# A nanobody against a stress-response A/B barrel protein

A helix-borne phenylalanine sits at the heart of this site, with acidic side chains beside it and a hydrophobic patch running onto nearby strands. The target is a stress-response A/B barrel domain-containing protein from Betaproteobacteria, and the binder is a nanobody. Every structure here is computed, and every gain or loss is an estimate, not a measurement.

Target sequence: MITHVVLLKFKPGVSADSAAAREAHAAMCALPAKVPLIKAWKCGFNTTPDVSGWDYVLVSGFDSREALEAYFDHPDHLKVVALWEPISDLAFGDLDG

Starting nanobody: QVQLQESGGGLVQAGGSLRLSCVASGRSIASWEMVWFRQAPGKERKFVAAIWFFATNYAESVKGRFTISRDNAKNTVHLQMNSLKPEDTAVYYCHSYRRYSGEEYWGKGTQVTVSS

In silico complex, binder last:
Amino acid sequence: MITHVVLLKFKPGVSADSAAAREAHAAMCALPAKVPLIKAWKCGFNTTPDVSGWDYVLVSGFDSREALEAYFDHPDHLKVVALWEPISDLAFGDLDG
Amino acid sequence: QVQLQESGGGLVQAGGSLRLSCVASGRSIASWEMVWFRQAPGKERKFVAAIWFFATNYAESVKGRFTISRDNAKNTVHLQMNSLKPEDTAVYYCHSYRRYSGEEYWGKGTQVTVSS
């Protein structure tokens, strides 16, 4: 069991209210319906902005490292990456369990 | 299998710029961690910059001067090196790494020489 955590920070000049940010968020939230490898999923805008410096949070779960790696290669995941890349910076971390 | 080929090295004066490229062949590297390392004569190979998807990380000595980027359509990673210093002189190596399986490949390196 692997918990995969992603943090995203909007680039200067990008607002959470922008059409691009709304599209990227909607696509992120739609991934579990498209990718059966996903076993847990919670994503959304950070409720403690300014203090943390990060704007968006994803917490996800997978059955194994193999499943997580297959998720990374999944075409629908790559499409979501392409929506977030022009508008944000990315950080991540993983936990066993 | 993945083969990595670096290019863009050369001789440049201090304060100048170079752009390194690393082209991967064999497989898509879109989901792979791509890393630049460098090795000065007689020294250990040292981390320079990494990119995974669009998450980036830099060695303190190059922050603000170097920028790593990727072009997945061309299966290529770039290192833009600005404000170059003589201490940046090294062979620069491209490294690809599959984070969870540990599968990895190295390029043969490209020489960067910065004259004062």
């Amino acid at each position: 069991m692997i918990t995969h955590v992603v943090l995203l920070k909007f680039k200067p000049g990008v607002s959470a209210d922008s059409a691009a940010a709304r599209e990227a968020h909607a696509a992120m939230c739609a991934l579990p319906a498209k990718v059966p490898l996903i076993k847990a999923w919670k994503c959304g805008f950070n409720t403690t902005p300014d203090v943390s410096g990060w704007d968006y949070v994803l917490v996800s779960g997978f059955d194994s490292r193999e499943a997580l790696e297959a998720y990374f290669d999944h075409p629908d995941h790559l499409k979501v990456v392409a929506l977030w890349e022009p508008i944000s910076d990315l950080a991540f971390g993983d936990l066993d369990g | 299998q993945v083969q990595l080929q670096e290019s863009g090295g050369g001789l440049v004066q201090a304060g100048g710029s170079l752009r390194l490229s690393c082209v991967a062949s064999g497989r898509s590297i879109a989901s792979w961690e791509m890393v630049w390392f460098r090795q000065a004569p007689g020294k250990e190979r040292k981390f320079v910059a990494a990119i995974w998807f669009f998450a980036t990380n830099y060695a303190e000595s190059v922050k603000g001067r170097f920028t790593i980027s990727r072009d997945n359509a061309k299966n290529t990673v770039h290192l833009q090196m600005n404000s170059l210093k003589p201490e940046d002189t090294a062979v620069y190596y491209c490294h690809s790494y599959r984070r969870y399986s540990g599968e990895e490949y190295w390029g043969k390196g490209t020489q960067v020489t910065v004259s004062s």

That phenylalanine is the target's F72, flanked by E69 and D73. Numbering runs sequentially along each chain, without an antibody scheme. Substituted residues always belong to the binder, and each mutant is built on, and compared with, the best design so far.

## 1. S31->V and R98->N

Problem: In CDR1, S31 touches target F72 and hydrogen-bonds to D73. In CDR3, R98 forms salt bridges with target E69 and D73. Can we order S31->V with R98->N without losing binding?

Solution: No, predicted binding drops. V31 touches F72 and D73 but has no hydroxyl, and neutral N98 only hydrogen-bonds to E69. The acidic helix probably misses its polar and charged partners.

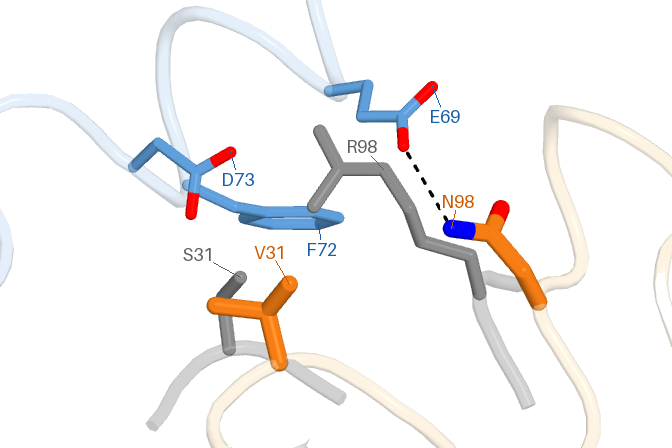
S31->V and R98->N beside target E69, F72 and D73, with old side chains gray, new ones orange and target residues blue. Here and below, any dashes link polar atoms that lie close in one sampled model; only those that persist from model to model count as bonds in the text.

## 2. F54->W and A55->L

Problem: In CDR2, F54 lies against target L8, V81, W84, E85 and S88 to L90, while A55 touches L90 and F92. With F54->W and A55->L, does the binder hold on differently?

Solution: Yes, it is predicted to hold on better, and both substitutions carry forward. W54 keeps most of those neighbours and hydrogen-bonds to the S88 backbone, which phenylalanine's ring cannot do. L55 offers L90 and F92 a larger hydrophobic surface, and the backbone of binder S101 gains a hydrogen bond to E69. Either substitution could be responsible.

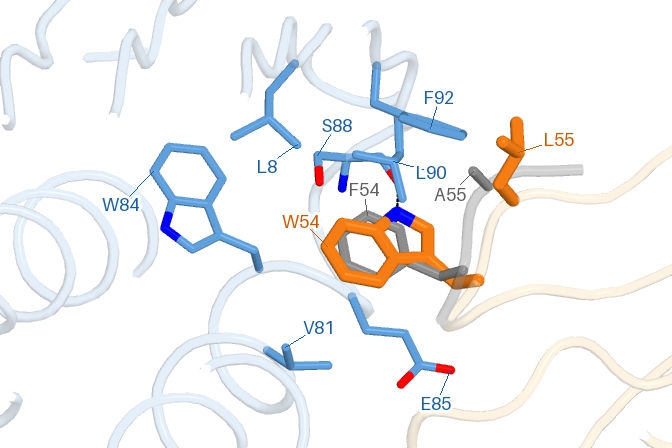
F54->W and A55->L among target L8, V81, W84, S88, L90 and F92.

## 3. S31->R and R98->K

Problem: S31 and R98 both engage target D73, and R98 also pairs with E69. Up, down or flat: binding after S31->R and R98->K?

Solution: Sharply down, by prediction. R31 makes a salt bridge with D73 but leaves F72. K98 touches E69 without any salt bridge, and binder Y100 loses a backbone hydrogen bond to E69. Positive charge alone seems insufficient; its placement probably matters.

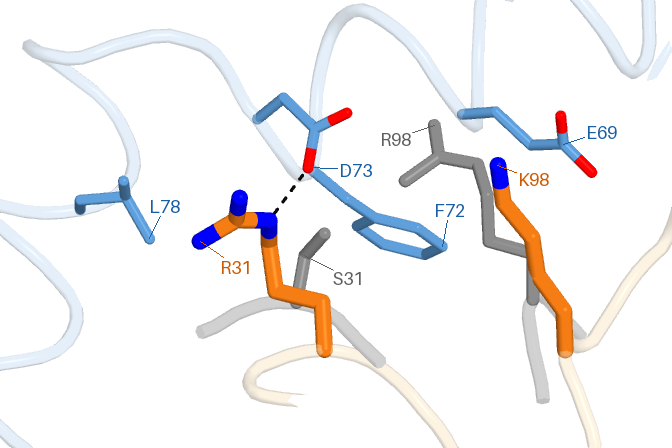
S31->R and R98->K near target E69, F72, D73 and L78.

## 4. S31->T and Y100->W

Problem: S31 hydrogen-bonds to target D73. In CDR3, Y100 rests on target L68, E69 and F72 and hydrogen-bonds to D94. Would leaving S31->T with Y100->W off the panel mean missing a better binder?

Solution: No, modelled binding declines. T31 preserves serine's contacts. W100 keeps the packing and adds target R65, but loses the hydrogen bonds to D94 and E69, making it the likelier cause.

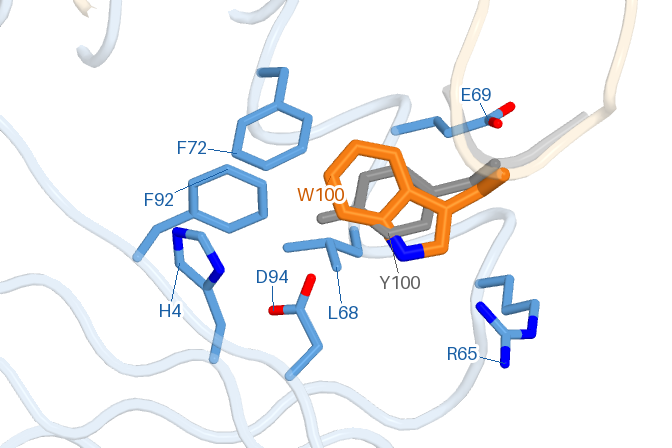
Y100->W with target R65, L68, E69, F72 and D94.

## 5. S31->G and R98->L

Problem: S31 offers target D73 a hydroxyl, and R98 offers E69 and D73 a charge. How do S31->G and R98->L alter recognition?

Solution: Predicted recognition worsens greatly. G31 bonds to D73 through its backbone, while L98 hardly reaches E69. Binder W52 gains target H4 and L90, but binder R99 leaves F92 and nears the like-charged R65, and Y100 loses L68 and F72. Without the salt bridges, CDR3 may slip out of place.

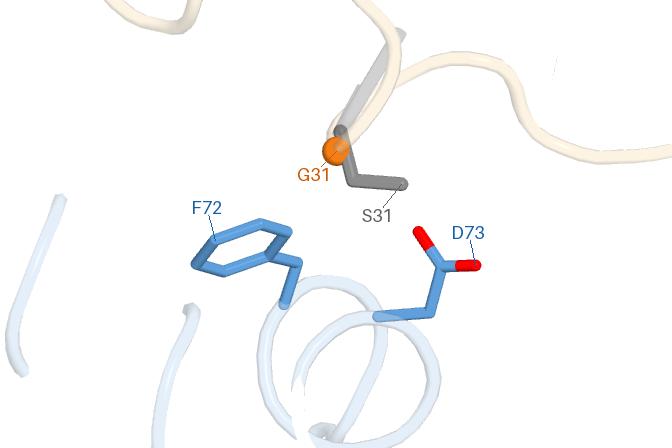
S31->G next to target F72 and D73.

## 6. S31->R and Y100->W

Problem: S31 and Y100 both touch target F72, hydrogen-bonding to D73 and D94 respectively. Can S31->R with Y100->W be regarded as beneficial?

Solution: No, the pair is computed to be strongly detrimental. R31 touches D73 and L78 without a salt bridge, W100 loses D94, and binder S101 loses its bond to E69. Mutant 4 differs only in having T31 and suffers less, suggesting that position 31 prefers a small hydroxyl side chain to arginine.

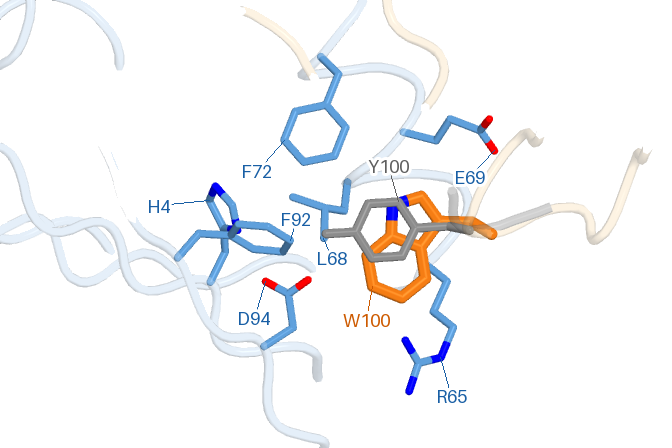
Y100->W facing target R65, L68, E69, F72 and D94.

## 7. S31->N and Y100->R

Problem: S31 bonds to target D73, and Y100 lays its ring against L68 and F72. Can we order S31->N with Y100->R and expect to keep binding?

Solution: No, predicted binding falls steeply. The mutant has no reliable docked position, so its contacts cannot explain why. Arginine might be a poor replacement for a ring among hydrophobic neighbours.

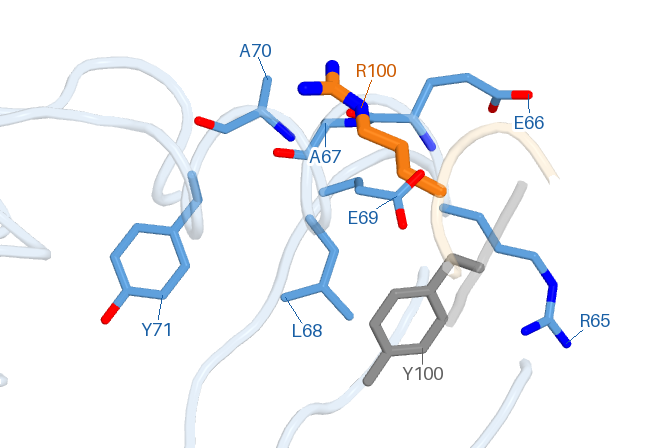
Y100->R laid onto the earlier design's pose, near target R65, L68 and E69.

## 8. F53->T and Y100->F

Problem: In CDR2, F53 nestles against target F72, H77 and V81, while Y100 hydrogen-bonds to D94. If we swap in F53->T and Y100->F, does the grip change?

Solution: Yes, the modelled grip is far weaker. T53 leaves those neighbours and only grazes target L90. F100 still packs against the helix but, lacking a hydroxyl, cannot bond to D94. Both losses plausibly contribute.

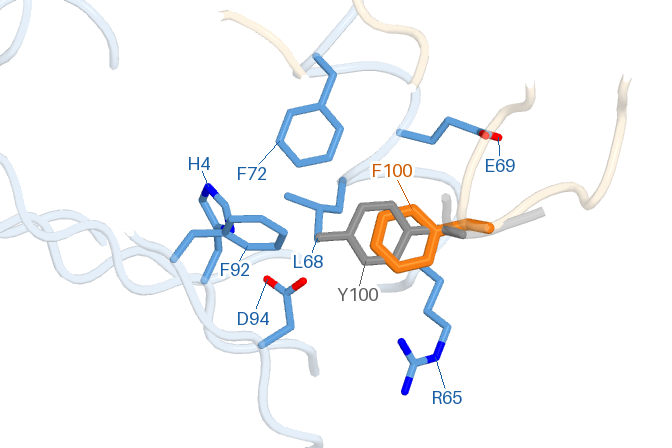
Y100->F beside target R65, L68, E69, F72 and D94.

## 9. L55->F and Y97->R

Problem: L55 covers target L90 and F92, while Y97 in CDR3 has no lasting target contact. Up, down or flat after L55->F and Y97->R?

Solution: Up, in the prediction, and both substitutions carry forward. F55 has the same partners as leucine, and R97 makes no steady contact either, so the contacts leave the gain unexplained. Closer aromatic packing, or extra positive charge near an acidic site, might help.

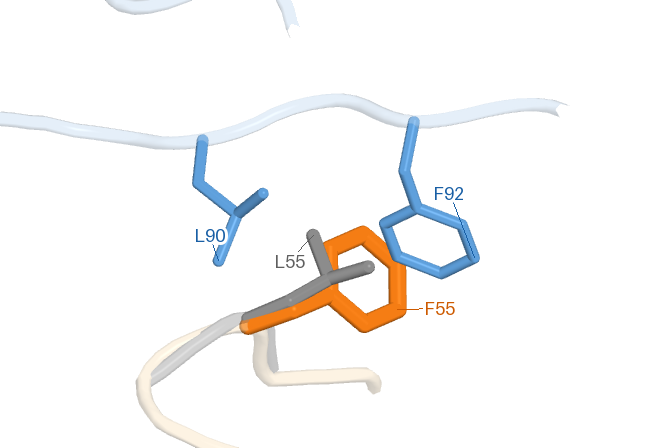
L55->F against target L90 and F92.

## 10. W54->H and R99->G

Problem: W54 fills the patch around target L8, V81 and W84. In CDR3, R99 touches target F92 and bonds to E69 through its backbone. Would skipping W54->H with R99->G cost us a better binder?

Solution: No, expected binding is much poorer, and the complex cannot be placed with confidence. Histidine is smaller and more polar than tryptophan, and glycine may loosen the loop, but both explanations are conjecture.

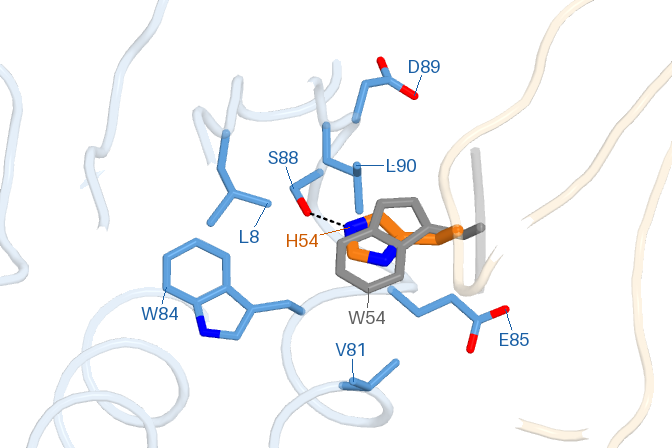
W54->H among target L8, V81, W84, E85, S88 and L90.

## 11. F53->M and R98->H

Problem: F53 contacts target F72, H77 and V81, and R98 pairs with E69 and D73. What do F53->M and R98->H do to recognition?

Solution: Computed recognition deteriorates badly, with no trustworthy pose to inspect. Methionine lacks a flat ring, and histidine is short and mostly uncharged, so either could be at fault.

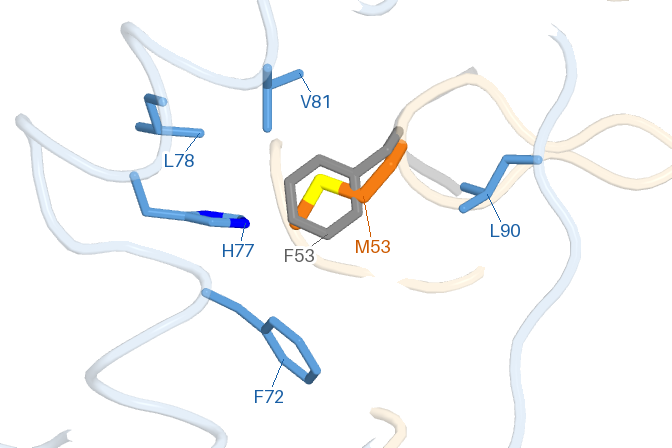
F53->M near target F72, H77 and V81.

## 12. S31->G, F53->Y and F55->L

Problem: S31 touches target F72 and D73; F53 touches F72, H77 and V81; F55 touches L90 and F92. Are S31->G, F53->Y and F55->L together beneficial?

Solution: No, they are predicted to be very detrimental. G31 barely reaches the helix and makes no hydrogen bond. Y53 keeps its packing and adds a bond to the F72 backbone, while L55 retains its partners. Losing serine is the most visible cost, though the new hydroxyl may also fit poorly.

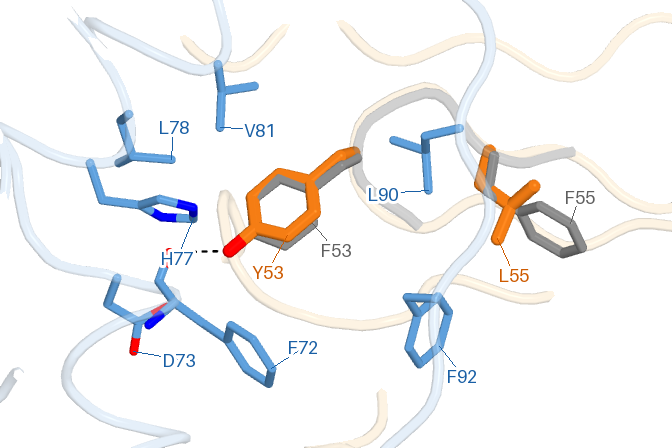
F53->Y and F55->L with target F72, H77, V81, L90 and F92.

## 13. F53->V and R98->N

Problem: F53 packs between target F72 and V81, and R98 bridges E69 and D73. Can we order F53->V with R98->N without sacrificing binding?

Solution: No, binding is expected to drop heavily, and no dependable pose emerges. Shrinking a hydrophobic contact while removing a charge may leave too little to position the loops.

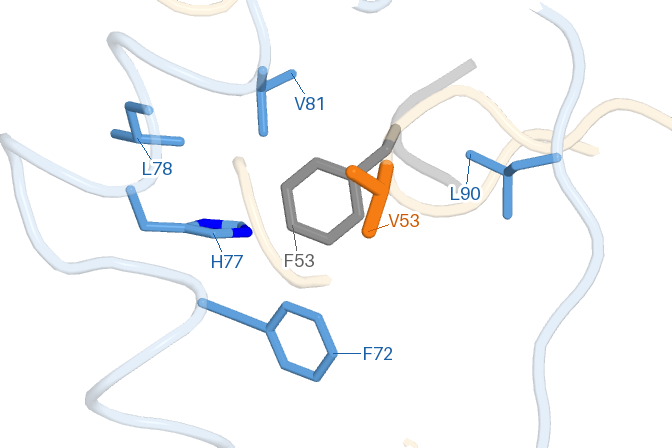
F53->V beside target F72, H77 and V81.

## 14. R99->K, Y100->F and S101->G

Problem: These CDR3 residues all bond to target E69 through their backbones; R99 also touches F92, and Y100 hydrogen-bonds to D94. Do R99->K, Y100->F and S101->G change the binder's hold?

Solution: Yes, its predicted hold weakens. K99 keeps its contacts and adds target F72. F100 keeps its packing but loses the D94 bond, and G101 has no steady contact. The lost hydrogen bonds are a plausible cause.

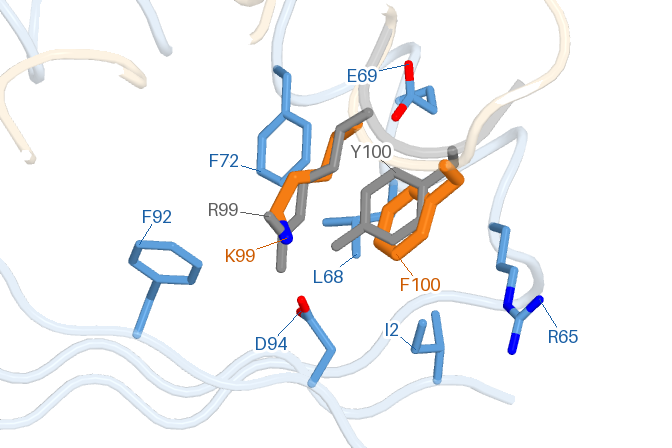
Y100->F and R99->K near target E69, F72, F92 and D94.

## 15. F53->Y and Y100->E

Problem: F53 touches target F72, H77 and V81, while Y100 spans R65, L68, E69, F72 and D94. Up, down or flat after F53->Y and Y100->E?

Solution: Far down, as computed. Y53 bonds to the F72 backbone but stops packing against that residue. E100 forms a salt bridge with R65 yet sits close to negatively charged D94, and binder R99 loses its bond to E69. Repulsion and the missing ring may outweigh the new bridge.

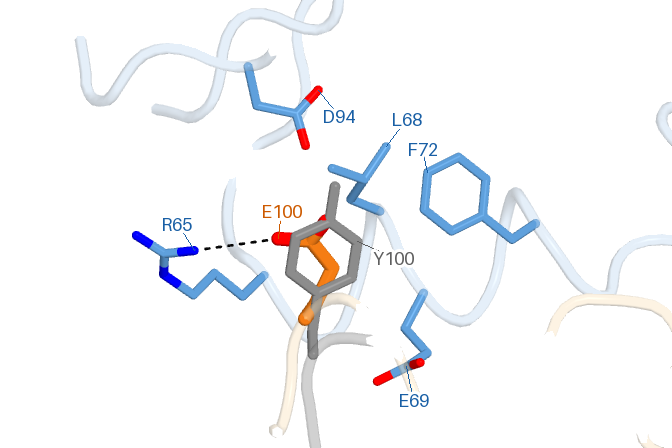
Y100->E among target R65, L68, E69, F72 and D94.

## 16. W52->F, F55->L and S101->T

Problem: In CDR2, W52 touches target F72 and F92, and F55 touches L90 and F92. The S101 backbone bonds to target E69. Would omitting W52->F, F55->L and S101->T mean missing a better binder?

Solution: Yes, this mutant is predicted to bind better, and all three substitutions carry forward. F52 and L55 keep the same partners. T101 retains the backbone bond, adds a side-chain hydrogen bond to E69 and touches target E66, although binder R98 loses its E69 salt bridge. Threonine is an appealing explanation, but it is not tested alone.

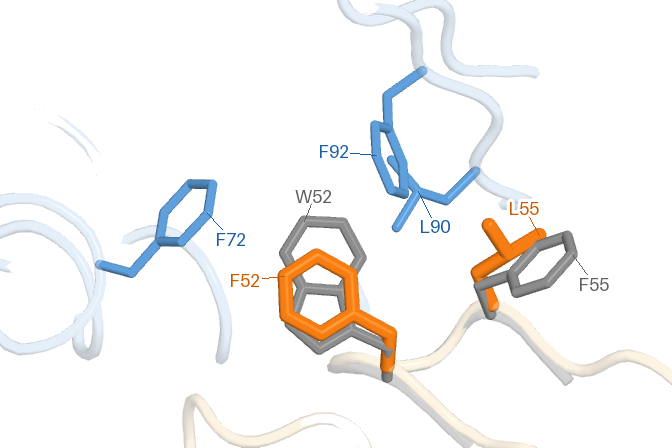
W52->F and F55->L against target F72, L90 and F92.

## 17. F53->V and L55->V

Problem: F53 meets target F72, H77 and V81, and L55 meets L90 and F92. How do F53->V and L55->V affect recognition?

Solution: Modelled recognition worsens. V53 loses H77, while V55 keeps its partners with a shorter side chain. Binder R98 regains its E69 salt bridge, but that apparently cannot offset the reduced hydrophobic bulk.

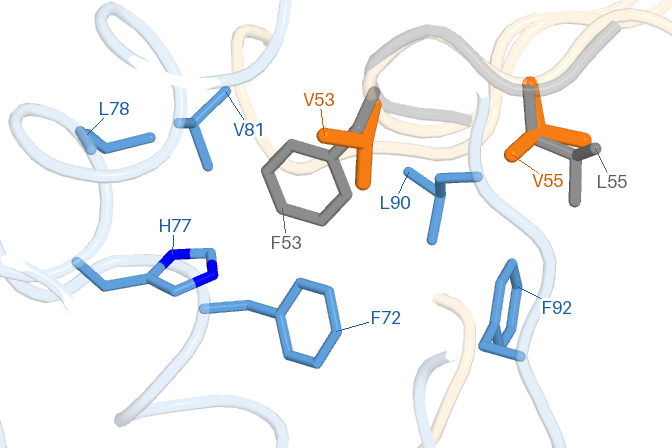
F53->V and L55->V near target F72, H77, V81, L90 and F92.

## What this target wants from a binder

The best design overall is mutant 16, carrying W52->F, F54->W, A55->L, Y97->R and S101->T relative to the start. Its modelled interface is confident, and its predicted binding is far better than the starting nanobody's.

Final nanobody: QVQLQESGGGLVQAGGSLRLSCVASGRSIASWEMVWFRQAPGKERKFVAAIFFWLTNYAESVKGRFTISRDNAKNTVHLQMNSLKPEDTAVYYCHSRRRYTGEEYWGKGTQVTVSS

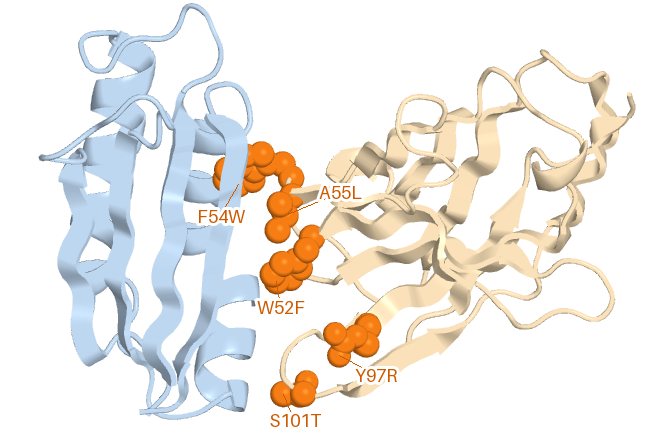
The final complex, with the target pale blue, the binder pale orange and side chains that differ from the start as orange spheres.

Since substitutions always come in groups, preferences at single positions are inferences. In CDR2, the predictions favor large hydrophobic side chains: an aromatic at 52 against target F72 and F92, phenylalanine at 53 against F72, H77 and V81, tryptophan at 54 reaching L8, W84 and the S88 backbone, and leucine or phenylalanine at 55 over L90 and F92.

Around the target's acidic residues, they favor well-placed polar groups: serine at binder position 31 and arginine at 98 for D73, tyrosine at 100 for both helix packing and the D94 hydrogen bond, and threonine at 101 for E69. Binder R99 stays against F92, while any benefit of R97 is unexplained.

The predictions argue against glycine or arginine at 31, smaller side chains at 53, and charge at 100. Even conservative changes deserve caution, since every mutant replacing F53, R98 or Y100 is predicted to lose ground, including those that gain a hydrogen bond or salt bridge.